# Substitutions in a nanobody against rice glutaredoxin-S10

The target was monothiol glutaredoxin-S10 from rice (Oryza sativa subsp. japonica). The modelled site comprised helical surface and neighbouring loops, mixing charged side chains, small nonpolar patches and exposed backbone.

Target sequence: MPPRSLTLSRLPVAALGLPFSSCSPPPPRLRFPFAARRARSLATRASSSSPDSSFGSRMEDSVKRTLADNPVVIYSKSWCSYSMEVKALFKRIGVQPHVIELDQLGAQGPQLQKVLERLTGQSTVPNVFIGGKHIGGCTDTVKLHRKGELATMLSELDIDVNNS

Starting nanobody (VHH) sequence: QVQLQESGGGLVQPGGSLRLSCAASGGTGRSISMSWVRQAPGEGREWVSSILLSSGRTFYADSVKGRFTIARDNVKNTLYLLMDSLKSDDTAVYYCAKNTLGPDGNPSRHWGQGTQVTVSS

Structure prediction before any mutation:
């Protein structure tokens, strides 16, 4: 009497084609370390006395710095239509977002995406921040705009928006 | 024009504490955040901490988290960095920075002169 069979009639992939507000093509497969360390570069165990998370830690610092420096931040992929929609929304209302195209960062793109997931719970793009606050993806951003709440959030940051 | 003046640096032994101050004055426009950034001799600048002026939310580099505290006094328009458990690796010139937003939505960054912190054993 094996109850596990339930499993898995598995859903067809088409049943998972939900209208996510995100894009899911795989990131580039390249994983060569970008910088070849010259000095004792590959004596890595001495330099990684901590549990290997030094790249993630510096990427978290980079995210935190970016969120502190820019009132509107979009983590994006240049081919993603939902990311394009969000970027177009901000441009239409007269706000220049700070955009980071993860697909153009080589091997660091997937790592940064994992850092963003750890910080926010969201693994997908677009990944939108306003005033350092995580907004969500395309659907979340468009919903705030339709409610007038996006303009309100931006005015609380002292940013005027165009009426459109 | 924004003017930033840091103070409070000095020489301290490892494990010691310092409080840096940054008095801000002047300038108009939309203020986004203030930050501390440090630069050790012969090295590039390293972001240390930021505070968002609208919400008061703070951010810390992993290297200083739990040891440093950023705070702002809105009445005095002064930014602070409380530094505890100082290490020799914290030796640097510490700069105060303020991010503002122009009418076109482009950010501008303003820097102070810096204050020297030296942690020597």
């Amino acid at each position: 009497m094996p109850p596990r069979s339930l499993t898995l009639s598995r859903l067809p992939v088409a049943a998972l084609g939900l209208p996510f507000s995100s894009c899911s093509p795989p990131p580039p497969r390249l994983r060569f370390p970008f910088a070849a360390r010259r000095a004792r570069s590959l004596a890595t165990r001495a330099s990684s006395s901590s549990p290997d998370s030094s790249f993630g830690s510096r990427m978290e610092d980079s995210v935190k710095r970016t969120l502190a420096d820019n009132p509107v931040v979009i983590y994006s992929k240049s081919w993603c239509s939902y990311s394009m929609e969000v970027k177009a929304l901000f441009k239409r209302i007269g706000v220049q977002p700070h955009v980071i195209e993860l697909d153009q960062l080589g091997a660091q793109g997937p790592q940064l995406q994992k850092v963003l997931e750890r910080l926010t719970g969201q693994s997908t793009v677009p990944n939108v921040f306003i005033g350092g606050k995580h907004i969500g993806g395309c659907t979340d951003t468009v919903k705030l705009h339709r409610k007038g709440e996006l303009a309100t959030m931006l005015s609380e940051l002292d940013i005027d928006v165009n009426n459109s | 024009q924004v003017q930033l003046q840091e103070s409070g640096g000095g020489l301290v032994q490892p494990g010691g504490s310092l409080r840096l101050s940054c008095a801000a004055s002047g300038g108009t426009g939309r203020s986004i955040s203030m930050s501390w950034v440090r630069q050790a001799p012969g090295e590039g600048r390293e972001w240390v901490s930021s505070i968002l002026l609208s919400s008061g939310r703070t951010f810390y580099a992993d290297s200083v988290k739990g040891r440093f505290t950023i705070a702002r006094d809105n009445v005095k328009n002064t930014l602070y960095l409380l530094m505890d458990s100082l290490k020799s690796d914290d030796t640097a010139v510490y700069y105060c920075a303020k991010n503002t937003l122009g009418p076109d939505g482009n950010p501008s960054r303003h820097w102070g002169q810096g204050t020297q912190v030296t942690v020597s054993s």

Residues are numbered sequentially along each chain, without an antibody numbering scheme, and belong to the binder unless marked as the target's. Every structure and outcome came from computational prediction of the interface, with nothing measured. Each variant was built on and compared with the baseline, the best design up to that point.

Variant 1. R30K, L52E and F59E replaced an arginine hydrogen-bonded to the backbone of target D158, a leucine against target A68 and a phenylalanine against target K64 and A68. Predicted binding deteriorated sharply. No reliable pose emerged. Carboxylates probably suited the nonpolar patch poorly, though no substitution was tested separately.

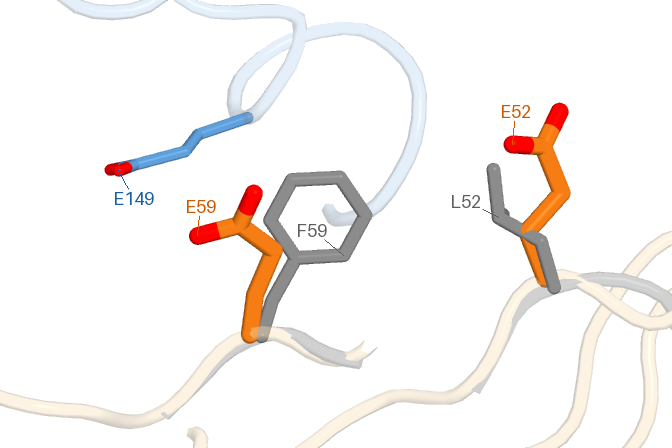
F59E and L52E are shown with target E149, the old binder overlaid on the new pose, with old side chains gray, new ones orange and target residues blue. Each close-up shows one of several predicted models, with close polar atoms joined by dashes; some don't hold up in repeat predictions, and the text doesn't count them.

Variant 2. S33I, S50W and L52T all surrounded target A68: S33 hydrogen-bonded to its backbone, S50 grazed it and L52 rested against it. On this prediction, the substitutions would make binding much weaker. The binder could not be placed with confidence, perhaps because the bulkier side chains crowded a close fit.

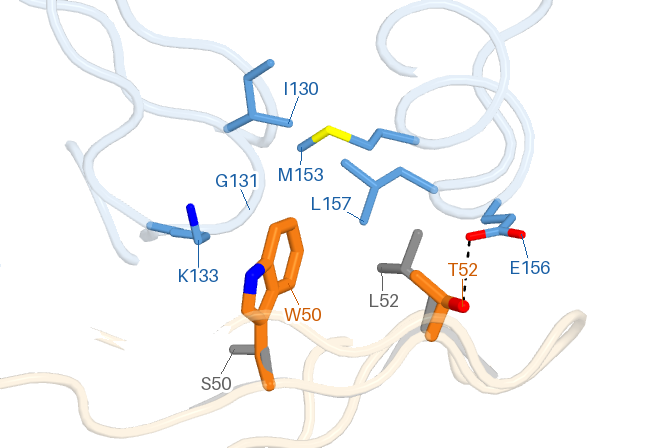
S50W and L52T are overlaid on the new pose near target I130, G131, K133 and L157.

Variant 3. T100S, P107L and R109E changed CDR3, where T100 had no steady contact, P107 brushed target D69 and N70, and R109 formed a salt bridge with target D69. The set was a large predicted loss for binding. The pose was uncertain, and charge reversal beside target D69 was a plausible but unisolated cause.

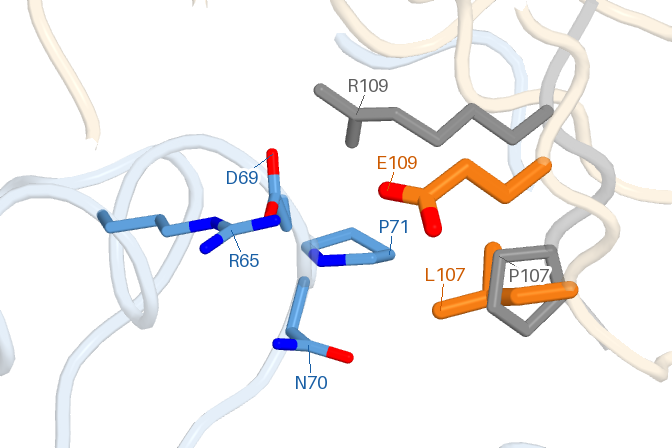
P107L and R109E appear with target R65, D69, N70 and P71.

Variant 4. N99F replaced a CDR3 asparagine that lay against target D69 and hydrogen-bonded to it. Modelled binding deteriorated. F99 still touched that aspartate, but its ring could not supply the hydrogen bond. Packing against target D158 and I159 was also lost, and gains elsewhere, including a bond from S33 to target D69, apparently did not compensate.

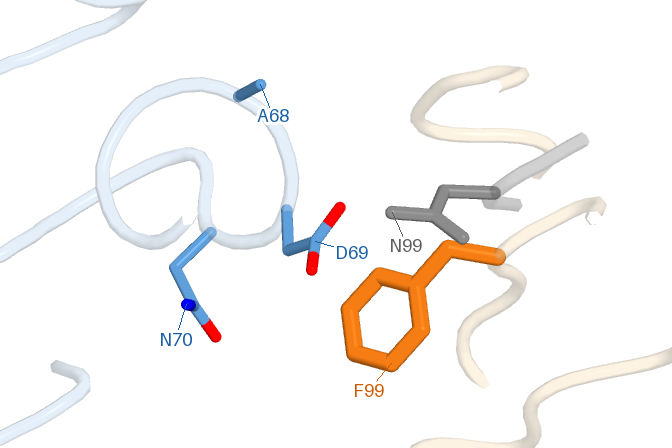
N99F appears with target A68, D69 and N70.

Variant 5. S54R, L101Y and P107L replaced a CDR2 serine grazing target E156 and L157, a CDR3 leucine against target P71 and I159, and the proline brushing target D69 and N70. By this prediction, binding would be slightly stronger, and all three entered the baseline. R54 formed a salt bridge with target D158, hydrogen-bonded to the backbone of target E156 and leaned on target L157. Y101 kept the leucine's contacts, while L107 reached target N70 and P71. Either charge pairing or fuller packing could have helped.

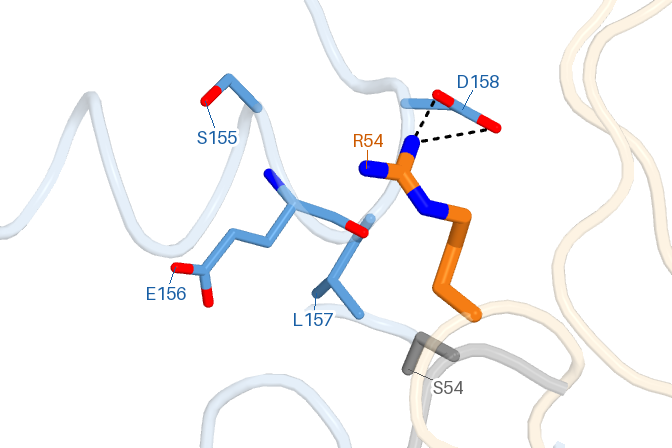
S54R appears with target S155, E156, L157 and D158.

Variant 6. S50E changed the CDR2 serine that lightly touched target A68. It was a large computed loss for binding. No dependable pose was found, suggesting that this spot lacked room for a longer side chain, particularly a charged one.

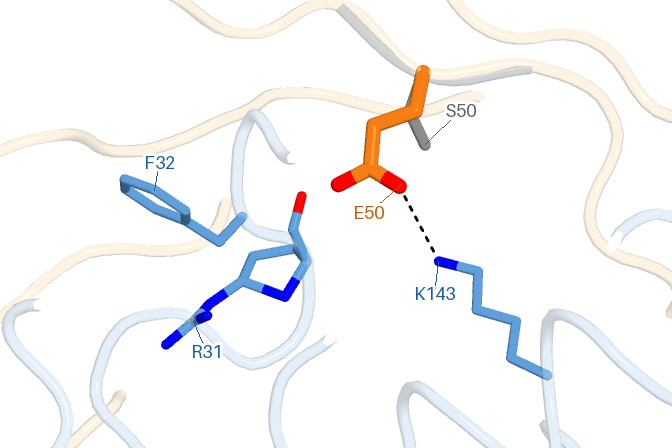
S50E is overlaid on the new pose near target R31, F32 and K143.

Variant 7. S35Y replaced a CDR1 serine in marginal contact with target D69. Predicted binding fell steeply. The model settled on no convincing arrangement, possibly because an aromatic ring could not fit in the serine's space.

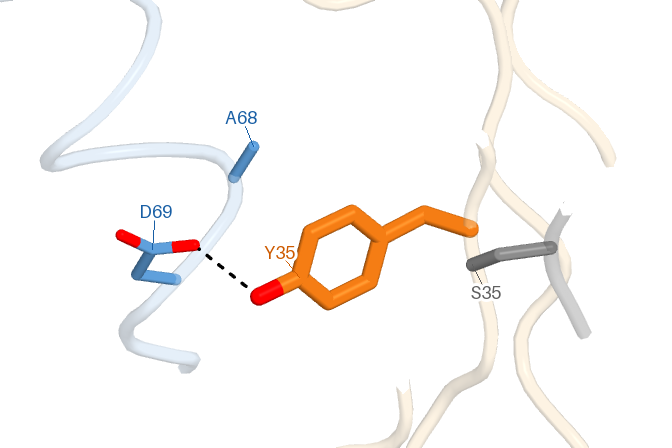
S35Y appears with target A68 and D69.

Variant 8. S33M, R54H and N99V replaced side chains that hydrogen-bonded to target A68, E156 and D69 respectively, with R54 also pairing with target D158. On this prediction, they would make binding far weaker. The pose was unresolved. Removing several polar anchors together was a likely cause, though their shares could not be separated.

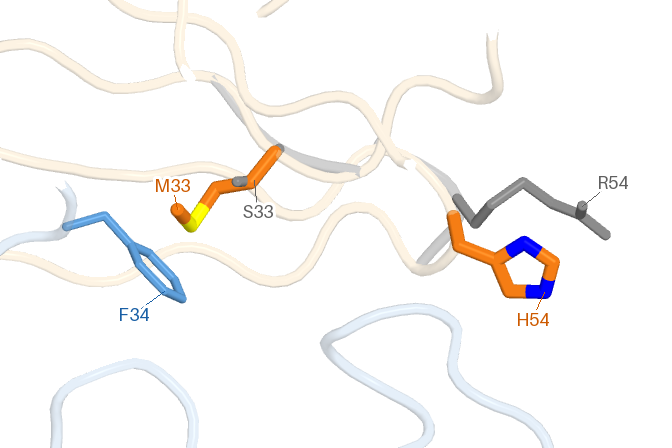
R54H and S33M are overlaid on the new pose near target F34.

Variant 9. R30Y changed the CDR1 arginine that lay along target D158 and bonded to its backbone. This alone was a major loss for predicted binding. No trustworthy pose remained, suggesting that tyrosine could not stand in for a flexible, positive hydrogen-bond donor beside this acidic loop.

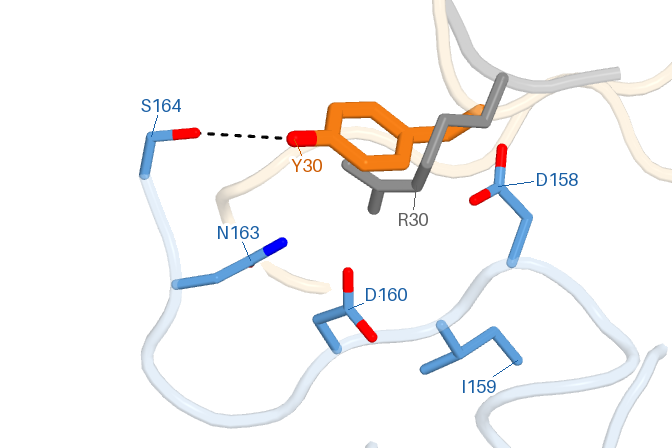
R30Y appears with target D158, I159, D160, N163 and S164.

Variant 10. R30D, F59W and N99Y altered the contacts with target D158, with target K64 and A68, and with target D69, respectively. Computed binding deteriorated greatly, and the binder's placement was uncertain. Aspartate may have been repelled by the acidic loop, but the larger rings could also have interfered.

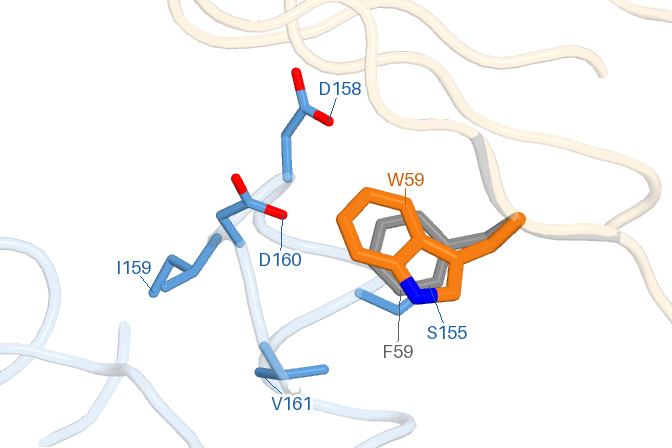
F59W is overlaid on the new pose near target S155, D158, I159 and D160.

Variant 11. N99K replaced the asparagine hydrogen-bonded to target D69. The prediction was for weaker binding. K99 only skimmed target D69 and N70, R30 lost its backbone bond to target D158, and R109 came near the like charge of target R65. A positive charge at position 99 seemed insufficient without a well-placed hydrogen bond.

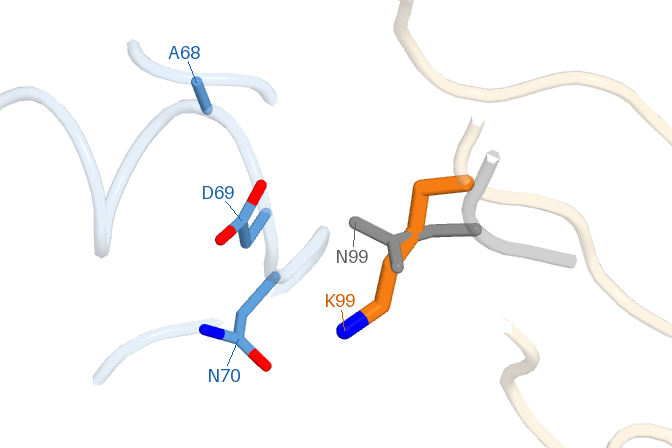
N99K appears with target A68, D69 and N70.

Variant 12. R54S restored serine where arginine engaged target E156, L157 and D158. It was a slight predicted loss for binding. S54 kept the backbone hydrogen bond to target E156 but gave up the salt bridge and packing, implying that these contributed modestly here. New contacts elsewhere, such as R109 resting on target D69, may have softened the loss.

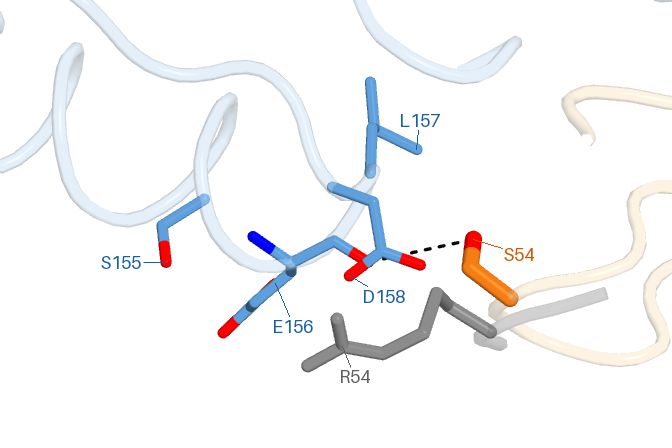
R54S appears with target S155, E156, L157 and D158.

Variant 13. S31Y changed a CDR1 serine with no consistent target contact. Modelled binding declined. Y31 reached target P71 and L157, and Y101 bonded to target N70, but the pose shifted, separating R30 from target D158 and L52 from target G131. The new contacts apparently cost more than they returned.

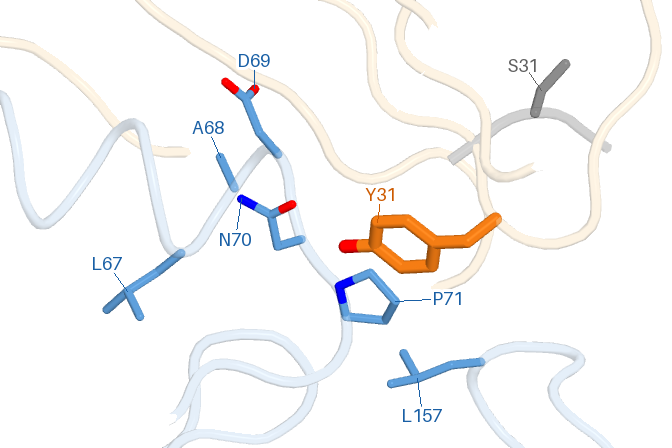
S31Y is overlaid on the new pose near target D69, N70, P71 and L157.

Variant 14. N99R replaced the asparagine that touched and hydrogen-bonded to target D69. On this prediction, it would make binding far stronger, and it joined the baseline. R99 lay against target D69 and hydrogen-bonded both to its backbone and to target N70, which L107 no longer touched. Since lysine had fared poorly, the reach and multiple donors of the guanidinium group probably mattered more than charge alone.

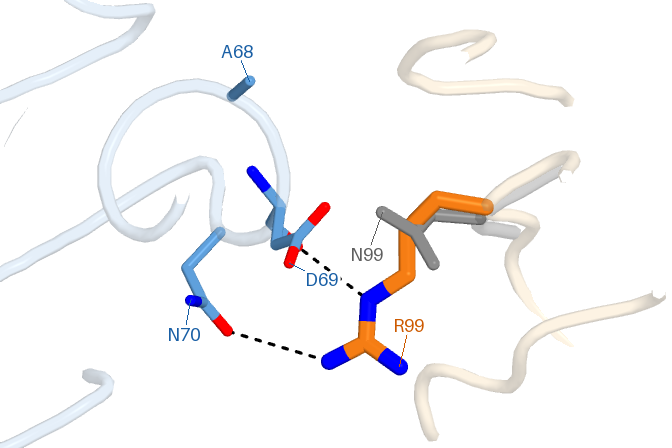
N99R appears with target A68, D69 and N70.

Variant 15. R54S, now alongside R99, removed the arginine that bonded to the backbone of target E156 and paired with target D158. It was a large computed loss for binding, leaving no reliable pose. The same substitution had cost little in variant 12, so its effect appeared to depend on the surrounding sequence. The contacts did not explain why.

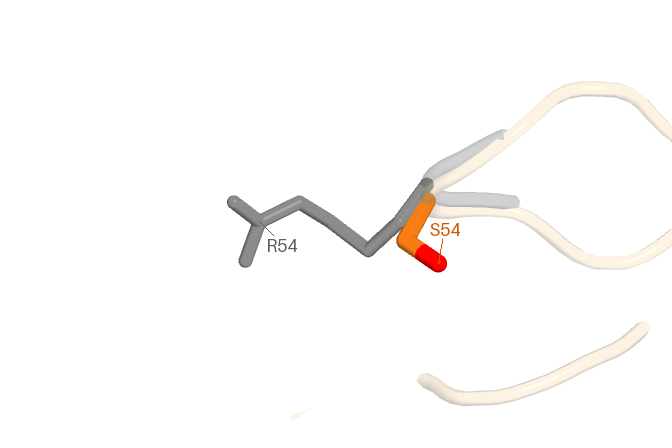
R54S is overlaid on the new pose, with no target residue near enough to draw.

Variant 16. I32L exchanged a CDR1 isoleucine resting on target P71 for its isomer. Predicted binding improved, and L32 entered the baseline. It spread across target D69, N70 and P71. Y101 gained a backbone hydrogen bond to target L157 and R57 settled against target G132, although R54 lost its bond to target E156. Moving the branch point farther from the backbone probably allowed a closer fit to the target loop.

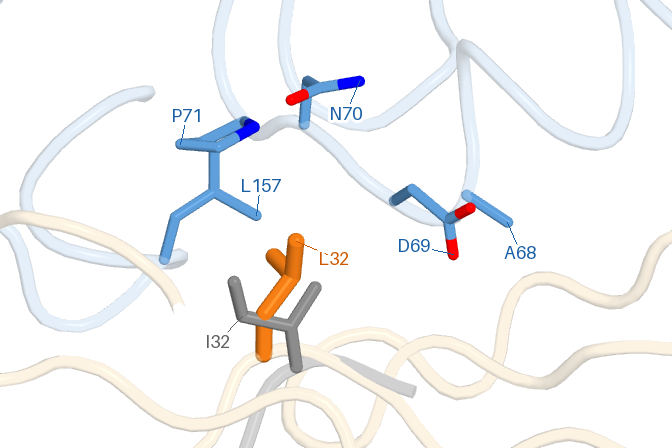
I32L appears with target A68, D69, N70, P71 and L157.

Variant 17. L32K replaced the leucine covering target D69, N70 and P71. According to the model, it would make binding much weaker. The binder took a different pose, with K32 bonding to the backbone of target E156 and forming a salt bridge with target D158. That pairing apparently could not make up for the original nonpolar fit.

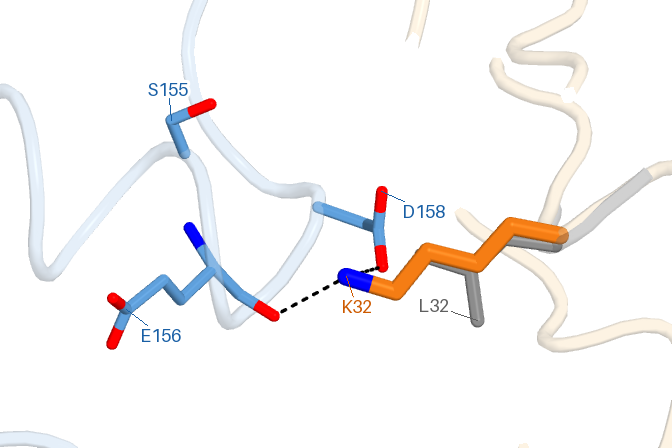
L32K is overlaid on the new pose near target S155, E156 and D158.

Variant 18. L52S shortened the CDR2 leucine lying against target A68 and G131. It was a heavy loss for predicted binding. The pose became uncertain, probably because a small polar side chain left that patch uncovered.

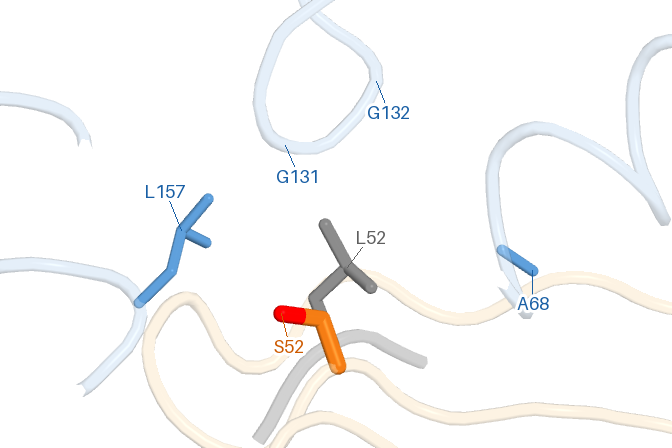
L52S appears with target A68, G131, G132 and L157.

Variant 19. L32I, Y101L and R109I changed the leucine spanning target D69 to P71, the tyrosine engaging target L157 and I159, and the arginine paired with target D69. Computed binding deteriorated severely, with no credible pose. I32 and L101 had both been compatible with earlier poses, which cast suspicion on the lost salt bridge, but R109I was never tested alone.

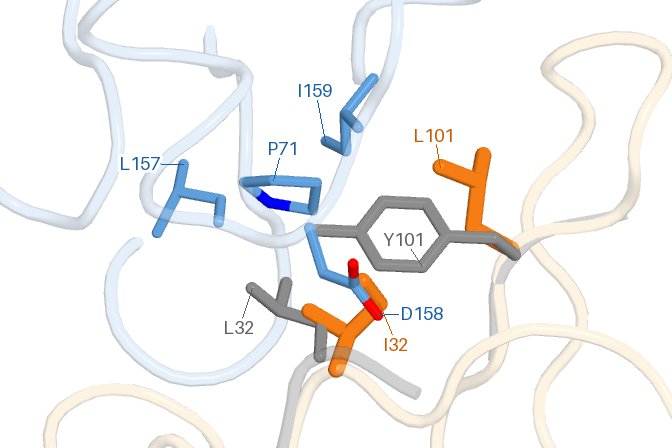
L32I and Y101L are overlaid on the new pose near target P71, L157, D158 and I159.

The best design overall was variant 16, which carried I32L, S54R, N99R, L101Y and P107L. Its predicted binding was far better than that of the start, and its interface was modelled with confidence.

Final nanobody sequence: QVQLQESGGGLVQPGGSLRLSCAASGGTGRSLSMSWVRQAPGEGREWVSSILLRSGRTFYADSVKGRFTIARDNVKNTLYLLMDSLKSDDTAVYYCAKRTYGPDGNLSRHWGQGTQVTVSS

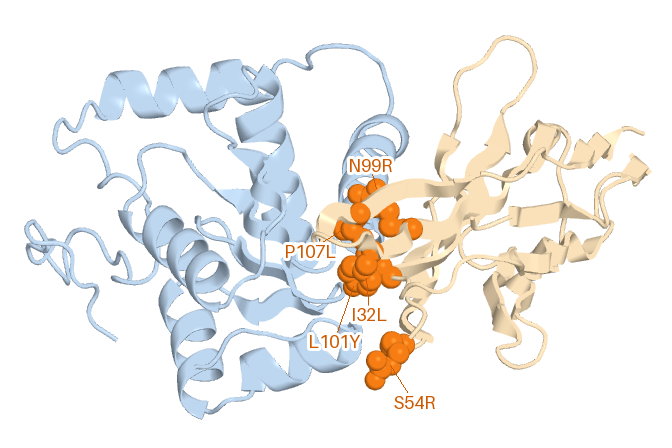
The whole final complex is shown with the target pale blue, the binder pale orange and the side chains that differ from the start as orange spheres.

Against this target, the predictions favored arginines around the acidic residues D69 and D158. At target D69, R99 bonded to the backbone and R109 supplied a salt bridge, while at target D158, R30 and R54 divided the work in the same way. Single substitutions supported arginine at positions 30, 54 and 99, whereas the case for R109 rested on its contact and on combined changes.

Between these anchors, the predictions favored well-fitted nonpolar side chains: leucine at 32 over target D69 to P71, and leucine at 52 over target A68 and G131. Other contacts, never tested singly, came from F59 and framework W47 along the target helix around K64, S33 at the backbone of target A68, Y101 at target L157 and I159, and L107 at target P71.

The predictions also favored keeping serine at 31, 35 and 50. They disfavored aromatic rings at 30, 31, 35 and 99, lysine at 32 or 99, glutamate at 50 and serine at 52, as well as new contacts gained by displacing the binder from its pose.